The target was mouse laminin subunit gamma-3 (Lamc3).

Target sequence (residues cited without a prefix): HIRSDFRHGAGGWQIRSMGVSKRPLQWSQSGLLLGLRGGEELSAPKKFLGDQRLSYGQPVILTLQVPPGGSPPPIQLRLEGAGLALSLRPSSLPSPQDTRQPRRVQLQFLLQETSEEAESPLPTFHFQRLLSNLTALSIWTSGQGPGHSGQVLLCEVQLTSAWPQRELAPPASWVET

Starting antibody Fv (heavy chain H: and light chain L:, each numbered sequentially): VH: EVQLVESGGGLVQPGGSLRLSCAASGFTVSMYYMNWVRQAPGKGLEWVSFISSGLSTQYASWAKGRFTISRDNSKNTLYLQMNSLRAEDTAVYYCARDGRSWFESFDIWGQGTLVTVSS VL: AYDMTQSPSTLSASVGDRVTITCQASSSIGSWLAWYQQKPGKAPKLLIHKASSLESGVPSRFKGSGSGTEFTLTISSLQPDDFATYYCQQYYSFDNVDHAFGGGTKVEIK

The two are predicted to dock like this:
Amino acid sequence: HIRSDFRHGAGGWQIRSMGVSKRPLQWSQSGLLLGLRGGEELSAPKKFLGDQRLSYGQPVILTLQVPPGGSPPPIQLRLEGAGLALSLRPSSLPSPQDTRQPRRVQLQFLLQETSEEAESPLPTFHFQRLLSNLTALSIWTSGQGPGHSGQVLLCEVQLTSAWPQRELAPPASWVET
Amino acid sequence: EVQLVESGGGLVQPGGSLRLSCAASGFTVSMYYMNWVRQAPGKGLEWVSFISSGLSTQYASWAKGRFTISRDNSKNTLYLQMNSLRAEDTAVYYCARDGRSWFESFDIWGQGTLVTVSS
Amino acid sequence: AYDMTQSPSTLSASVGDRVTITCQASSSIGSWLAWYQQKPGKAPKLLIHKASSLESGVPSRFKGSGSGTEFTLTISSLQPDDFATYYCQQYYSFDNVDHAFGGGTKVEIK
């Protein structure tokens, strides 16, 4: 699988806005500050792109650090590839927890058709085509300013792949049915 | 023609149980976040519970331990099991769909089913 | 906690009036706020999502605005079909669904 953990820098991630990146990322050894303004998205580096068909039916996993009293903000994962575009919401959310302490939580975005109303009339066929030449992977949220989302950190991004154990593992597509 | 139809409401004594059903047509329920919202007579809307596409669940604090949301993908149906019912649970119970990729809120609602909890 | 407070609870108005309804969140919810219209005996109908985005088929006289903790729904020229109860809802937090809807605003004919 492919991973960014941000301990040694922003890992090639960039803020993009309306096709032009103008604002510098804020990062620390604990992660990227997830304080995006309207129209901004956090764009992944090249290692997440290209032919990612081995990740079909597998999750993209975001690890967040949420401050006391806060919640993970709504996050969408946007994928572009082969001239197609798709946005995903989390398929799995963290279990309810005591919010009085700082906590790490994981959001999972299953790389599989999640809506019949996606931007494709043939979702199954088009999702596989999108992953054959992924040209963008980005994180979108509407969080702005000094609110709770301004103190939420993105600690890790993992693109899961079945590559190392493909012949010994169950088919990736069976998990969600 | 997207549609949600609730059923299973009725009169029940305090301490009793009911299971509400919400049959979905025109879309696949497992691809969306699905919700229960209730409205007591003359009162406002109250978010009761949701279930994510990946089966993560959450409940209002007053429902935890008494209510269970679930779904049956083969029947394209959402359920709410309600146990230990109280008079204050008297309400119309709606199911609602949420699940477009941009976190659009509840875009499709059923017509509701009435639950009355009375001695 | 992302508790929603809505005002006024009741509003009397005439056809043609400009009507403004306010919601306040106890903590910032960014733009993750929806507005619903409900008529007696009917299910709620989604009017606006993401604070200001009109749902398809909703008349342009409805306008949502605000971000952070303060939000408004404005009807620029009230029509007979608009006499209903309106609710705001936060959908920022999925950790806690308590008090996610405002208490409602009933818009009545004067």
């Amino acid at each position: 699988h492919i991973r960014s953990d941000f301990r040694h820098g922003a890992g090639g991630w960039q803020i993009r806005s309306m096709g032009v990146s103008k604002r510098p990322l804020q990062w620390s050894q604990s992660g990227l500050l997830l304080g995006l303004r309207g129209g901004e998205e956090l764009s992944a580096p090249k290692k997440f792109l290209g032919d990612q068909r081995l990740s079909y039916g597998q999750p993209v996993i975001l690890t967040l650090q949420v401050p006391p009293g806060g919640s993970p903000p709504p996050i969408q994962l946007r994928l572009e590839g082969a001239g197609l575009a798709l946005s995903l919401r989390p398929s799995s959310l963290p279990s309810p927890q005591d919010t009085r302490q700082p906590r790490r939580v994981q959001l999972q975005f299953l790389l599989q058709e999640t809506s019949e109303e996606a931007e494709s009339p043939l979702p199954t066929f088009h999702f596989q085509r999108l992953l054959s030449n992924l040209t963008a992977l980005s994180i979108w949220t509407s969080g702005q300013g000094p609110g709770h989302s301004g103190q939420v950190l993105l600690c890790e991004v993992q693109l899961t792949s079945a590559w190392p154990q493909r012949e010994l593992a169950p088919p990736a597509s069976w998990v969600e049915t | 023609e997207v549609q949600l139809v609730e059923s299973g409401g009725g009169l029940v004594q305090p301490g009793g149980s009911l299971r509400l059903s919400c049959a979905a047509s025109g879309f696949t329920v497992s691809m969306y976040y699905m919700n229960w919202v209730r409205q007591a007579p003359g009162k406002g809307l109250e978010w009761v519970s949701f279930i994510s596409s990946g089966l993560s669940t959450q409940y209002a604090s007053w429902a935890k331990g008494r209510f269970t949301i679930s779904r049956d993908n083969s029947k394209n149906t959402l359920y709410l099991q309600m146990n230990s019912l109280r008079a204050e649970d008297t309400a119309v119970y709606y199911c609602a769909r949420d699940g477009r990729s941009w976190f659009e809120s509840f875009d499709i609602w059923g017509q509701g089913t009435l639950v009355t909890v009375s001695s | 906690a992302y508790d929603m407070t809505q005002s006024p609870s009741t509003l009397s108005a005439s056809v043609g009036d400009r009507v403004t309804i306010t919601c306040q969140a106890s903590s910032s919810i960014g733009s993750w706020l929806a507005w619903y219209q409900q008529k007696p005996g009917k299910a709620p109908k989604l009017l606006i999502h993401k604070a200001s985005s009109l749902e398809s088929g909703v008349p342009s006289r409805f306008k949502g605005s605000g971000s952070g903790t303060e939000f408004t729904l404005t009807i620029s020229s009230l029509q007979p079909d608009d006499f209903a109860t309106y609710y705001c809802q936060q959908y920022y937090s999925f950790d806690n669904v308590d008090h996610a809807f405002g208490g409602g605003t009933k818009v009545e004919i004067k």

All structures and binding effects described here were computed rather than measured.

Round 1 combined L:S27→Q in CDR-L1 with L:S93→T in CDR-L3. L:S27 had no consistent contact with the target, whereas L:S93 hydrogen-bonded to S71. The predicted effect on Lamc3 binding was strongly unfavorable, and the starting design remained the running best. The variant could not be placed reliably on the target. Threonine keeps the hydroxyl but adds a methyl group that may have crowded the S71 loop, although the two edits were not separated.

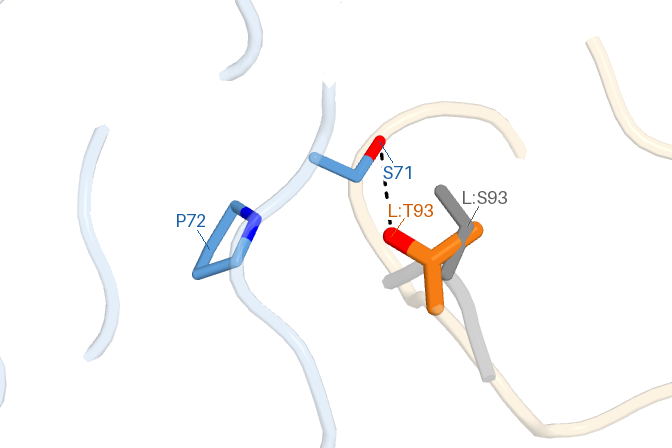
L:S93→T beside target S71 and P72, with the old side chain in gray, the new one in orange and target residues in blue. These views use one predicted model apiece and draw its polar contacts as dashes; the text goes by what most predictions agree on, which may be fewer bonds.

Round 2 paired L:S27→Q with L:D95→E in CDR-L3. Unlike the unengaged L:S27, L:D95 hydrogen-bonded to S71 and formed a salt bridge with R103. Predicted binding after these edits improved, and both were carried forward. L:Q27 hydrogen-bonded to the G69 backbone, while L:E95 kept both interactions of the aspartate and also packed against P72. Elsewhere, H:W102 gained contact with P74, R89 and P90, H:F103 lost P74 and R89, and H:Q58 eased away from P96. The longer side chains probably reached the G69–P72 loop more easily, but neither can be credited alone.

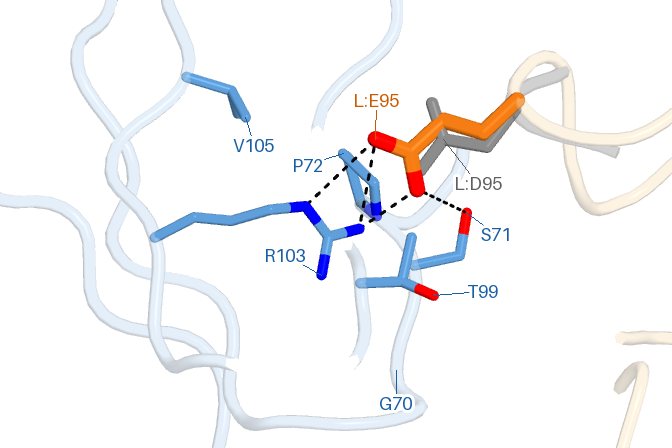
L:D95→E with target S71, P72, T99 and R103.

Round 3 tested H:Y33→S in CDR-H1. The tyrosine lay against R89 and L93 and hydrogen-bonded to the P90 backbone. The edit was predicted to yield a much looser binder than the running best and was dropped. No dependable binding geometry emerged. Serine also carries a hydroxyl, but it was presumably too short to reach P90 or to replace the packing surface of the ring.

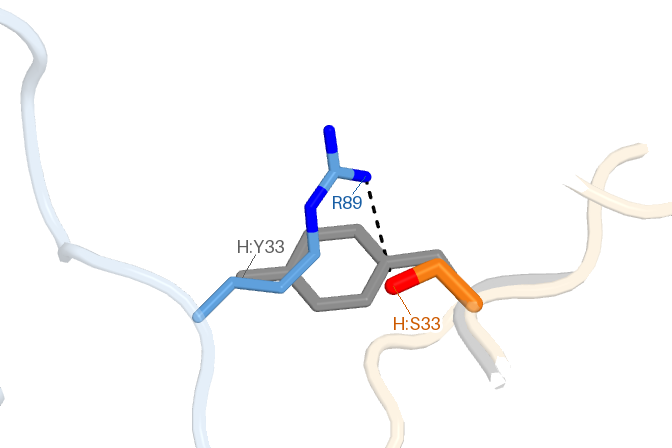
H:Y33→S near target R89, with the earlier binder overlaid on the new pose.

Round 4 introduced H:W102→M in CDR-H3 together with L:E95→D. The tryptophan contacted P74, R89 and P90, and the glutamate engaged S71, P72 and R103. Computed binding by this variant trailed far behind that of the running best, and neither edit was kept. Its position on the target was uncertain. A flexible methionine may have been a poor substitute for a broad ring against proline and arginine, though the shorter acid could also have contributed.

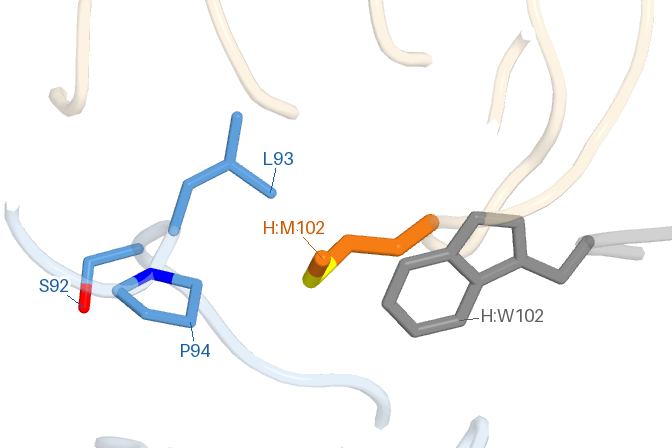
H:W102→M with target S92, L93 and P94, the earlier binder being superposed on the new pose.

Round 5 coupled H:R100→H in CDR-H3 with L:E95→D. H:R100 only grazed R89 and T114, while L:E95 held S71, P72 and R103. For Lamc3 binding, the pair was predicted to be strongly unfavorable, and it was discarded. No well-defined complex resulted, and the marginal contacts of the arginine did not explain so large a loss. This variant shared the combination of L:Q27 and L:D95 with those of rounds 1 and 4, so that pairing remained a possible cause in all three.

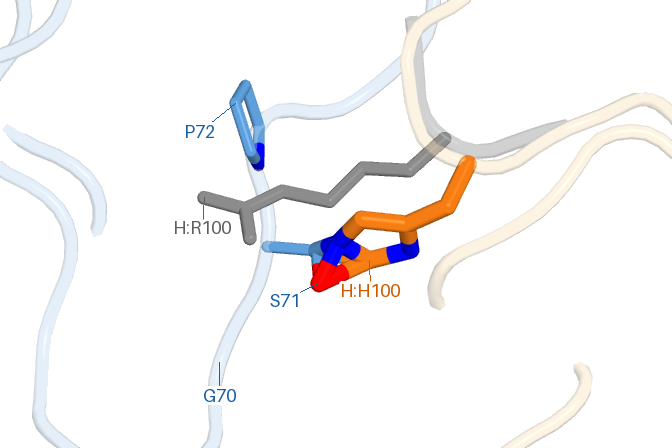
H:R100→H with target G70, S71 and P72, the earlier binder being overlaid on the new pose.

Round 6 made the single edit L:F94→L in CDR-L3, where the phenylalanine sat among P72, L93, P94 and L107. Modelled binding deteriorated sharply relative to the running best, so the phenylalanine stayed. The contacts of the leucine could not be assigned with confidence. Hydrophobicity alone seemed insufficient for this nonpolar patch, which probably required the reach and flat face of the ring.

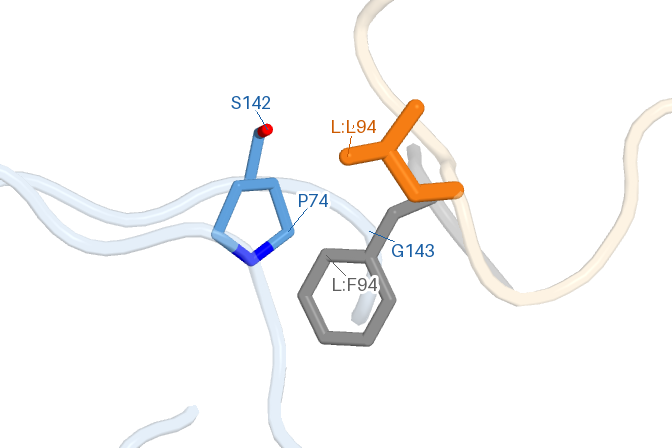
L:F94→L near target P74, S142 and G143, with the earlier binder aligned to the new pose.

Round 7 examined H:D98→S in CDR-H3, at an aspartate that formed a salt bridge with R89. Applied to the running best, the edit yielded a far looser predicted binder and was not retained. The model offered no trustworthy arrangement of the two proteins. A short, neutral serine cannot balance the charge of R89, which suggested that the ion pair helped anchor the heavy chain.

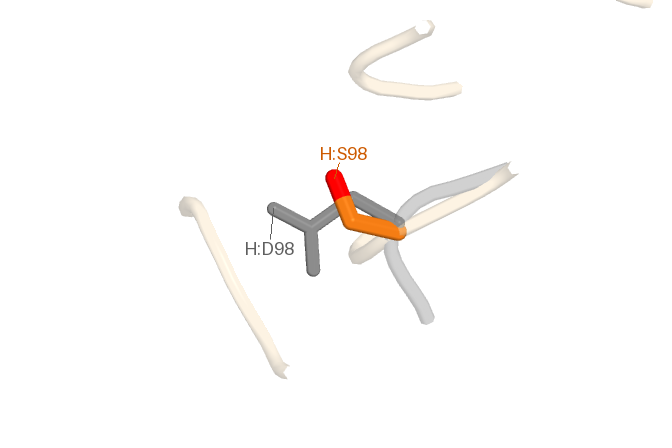
H:D98→S, with the earlier binder overlaid on the new pose and no target residue close enough to be drawn.

Round 8 tested H:M31→R in CDR-H1, where the methionine made only glancing contact with E113 and T114. Predicted binding by the variant surpassed that of the running best, and the edit was carried forward. H:R31 hydrogen-bonded to the E113 backbone, while a bond between the H:G99 backbone and R89 was lost. This target loop also contains E116 and E117, so a long, positively charged donor plausibly suited it, although no salt bridge was seen.

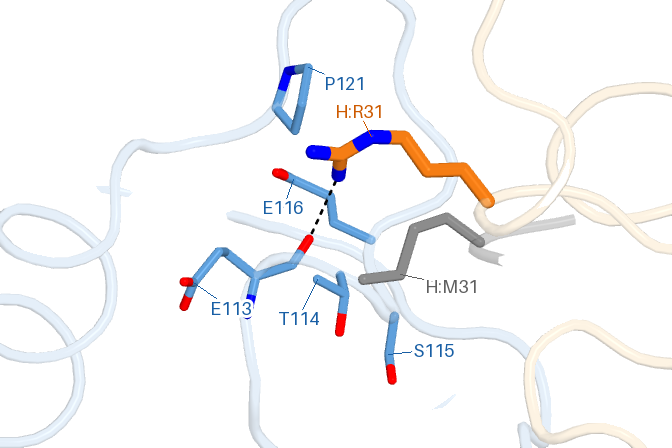
H:M31→R beside target E113, T114, S115 and E116.

Round 9 introduced L:G30→K at a CDR-L1 glycine with no persistent target contact. The computed effect on binding was strongly unfavorable, and the running best was unchanged. The variant had no reliable binding mode, and no direct contact of the glycine accounted for this. A positive charge may have been poorly accommodated at this point in the loop.

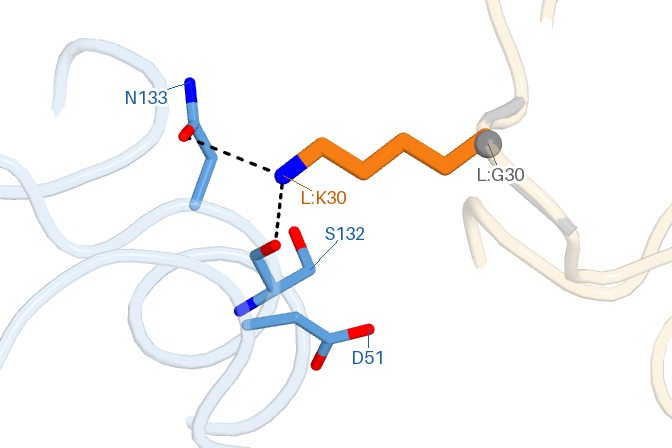
L:G30→K with target D51, S132 and N133, the earlier binder being superposed on the new pose.

Round 10 made the neighboring edit L:I29→K. The isoleucine likewise lacked a stable contact with Lamc3. Predicted binding after the edit deteriorated greatly, and it was rejected. The complex was too uncertain for contacts to be read. A hydrophobic residue here commonly points inward and supports CDR-L1, so a charged one may have disturbed the loop that presents L:Q27 and L:W32 to the target.

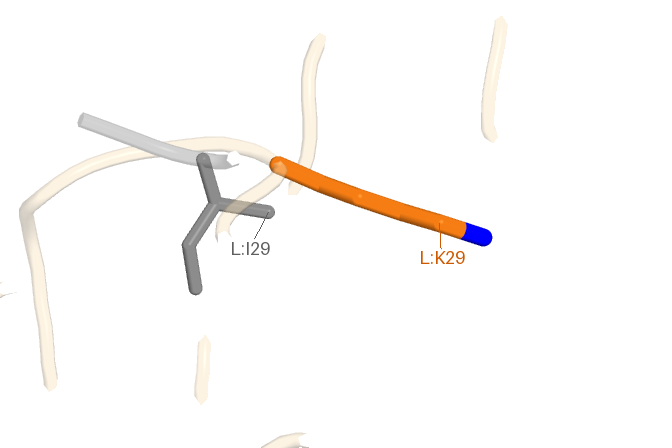
L:I29→K, with no target residue near enough to be shown.

Round 11 examined H:Q58→Y in CDR-H2, where the glutamine merely brushed P96. The edit was predicted to yield a tighter binder of Lamc3 and became part of the running best. H:Y58 packed against L93 and P96 and hydrogen-bonded to the P94 backbone. In addition, L:E95 gained contact with T99, and H:W102 lost contact with I75. Tyrosine probably suited this proline-rich loop because it offered both a ring for the nonpolar side chains and a hydroxyl for the exposed backbone.

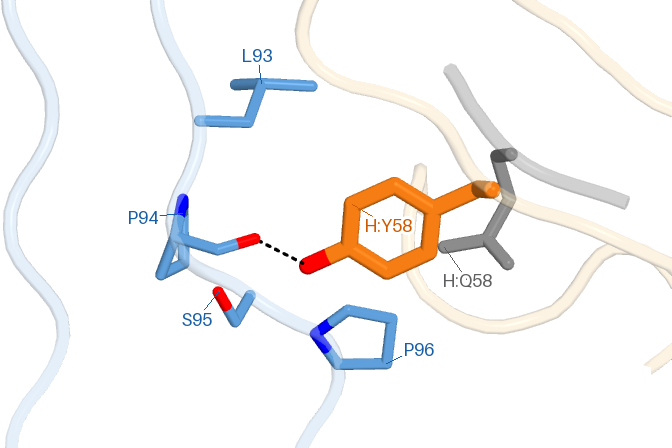
H:Q58→Y beside target L93, P94, S95 and P96.

Round 12 combined L:S28→Q and L:I29→T in CDR-L1. In the running best, these residues lightly touched H148 and Q144, respectively. Modelled binding by the variant trailed that of the running best, and both edits were dropped. L:Q28 lay against P146 and G147 and made a backbone-to-backbone hydrogen bond with G147, while L:T29 grazed P146. H:R31 added packing with E113 and S115, and H:Y32 bonded to the S115 backbone. However, L:Y2 lost its hold on S71, and L:Q27 its bond to G69. The new contacts apparently did not repay those losses. Weaker hydrophobic support at L:29 would fit both this result and round 10, but the threonine was not tested alone.

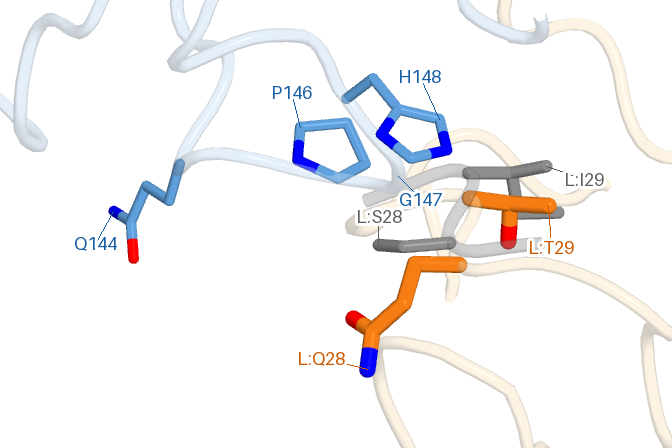
L:S28→Q and L:I29→T with target Q144, P146, G147 and H148.

Round 13 tested L:G30→Y, at a glycine that by then made faint contact with Q144. The prediction for Lamc3 binding was no appreciable effect, and the running best kept its glycine. L:Y30 packed against G143, Q144 and S149, and hydrogen-bonded to S149 and the backbones of Q144 and P146. Further bonds linked H:G99 to R89, H:R100 to E119 and L:W32 to S142. These contacts did not explain the lack of gain, though the cost of ordering and desolvating a glycine-rich target loop may have offset them. Tolerance of tyrosine also argued against size alone as the difficulty with lysine in round 9.

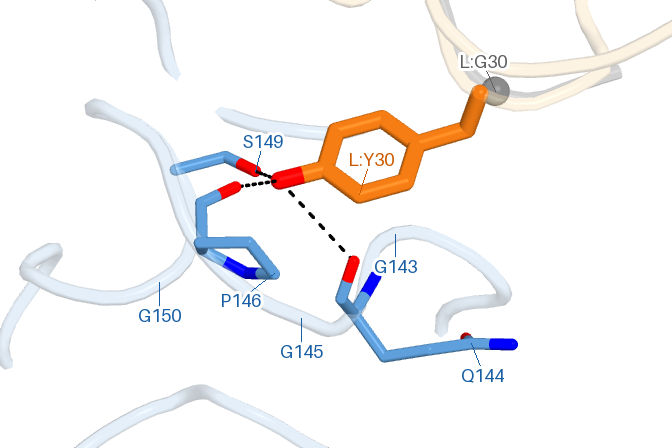
L:G30→Y with target G143, Q144, P146 and S149.

Round 14 paired H:Y33→Q with H:D98→K. The tyrosine contacted R89, P90 and L93, and the aspartate formed an ion pair with R89. Computed binding after these edits deteriorated severely, and neither was adopted. No credible placement on the target was obtained. Removing the ring and setting a positive charge opposite R89 probably undermined recognition of that arginine, in line with the separate serine edits at both positions.

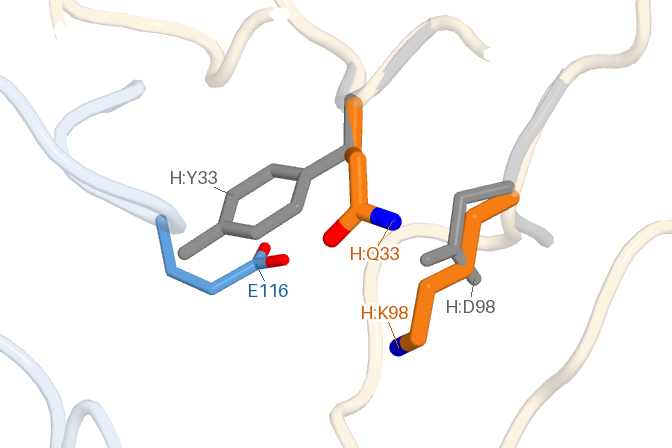
H:Y33→Q and H:D98→K near target E116, with the earlier binder aligned to the new pose.

Round 15 introduced H:G54→L in CDR-H2, where the glycine shared a main-chain hydrogen bond with S91. Applied to the running best, the edit yielded a much looser binder in the prediction and was set aside. The bound geometry was left unresolved. Leucine may have blocked the close approach of the two backbones, or disfavored a turn that glycine adopts easily.

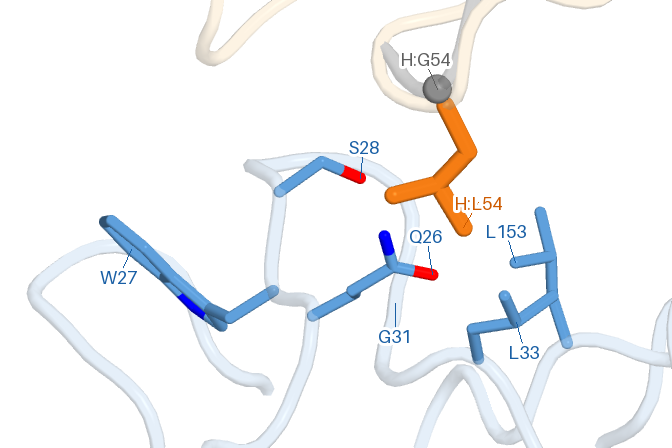
H:G54→L with target Q26, W27, S28 and L33, the earlier binder being overlaid on the new pose.

The best design overall was that of round 11, which carried H:M31→R, H:Q58→Y, L:S27→Q and L:D95→E. It ranked far above the starting design in predicted binding, and its interface was modelled with confidence.

Final sequence: VH: EVQLVESGGGLVQPGGSLRLSCAASGFTVSRYYMNWVRQAPGKGLEWVSFISSGLSTYYASWAKGRFTISRDNSKNTLYLQMNSLRAEDTAVYYCARDGRSWFESFDIWGQGTLVTVSS VL: AYDMTQSPSTLSASVGDRVTITCQASQSIGSWLAWYQQKPGKAPKLLIHKASSLESGVPSRFKGSGSGTEFTLTISSLQPDDFATYYCQQYYSFENVDHAFGGGTKVEIK

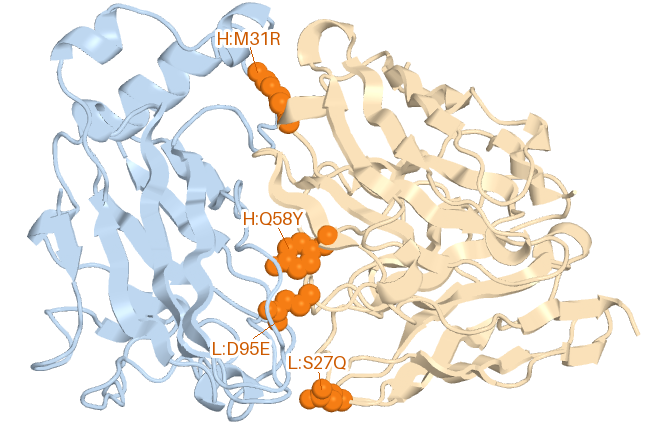
The whole final complex, with the target in pale blue, the binder in pale orange and the side chains that differ from the start as orange spheres.

Taken together, the predictions favored a binder that gripped two Lamc3 loop segments, R89–P96 and G69–P74. On the first, they favored an acid at H:98 opposite R89, tyrosines at H:33 and H:58 to cover L93 and bond to the target backbone, and glycine at H:54 beside S91. Phenylalanine at L:94 bridged the two segments. On the second, the preferred set was glutamine at L:27, serine at L:93 and glutamate at L:95, which also paired with R103. The evidence for that set, and for tryptophan at H:102 and arginine at H:100, came only from combined edits. At the edge of the site, arginine at H:31 was preferred to methionine beside the acidic E113 loop. The predictions disfavored replacing interface aromatics with smaller side chains, removing or reversing the charge facing R89, adding bulk at H:54, and placing lysine at L:29 or L:30. Extra contacts along G143–S149 brought no predicted benefit.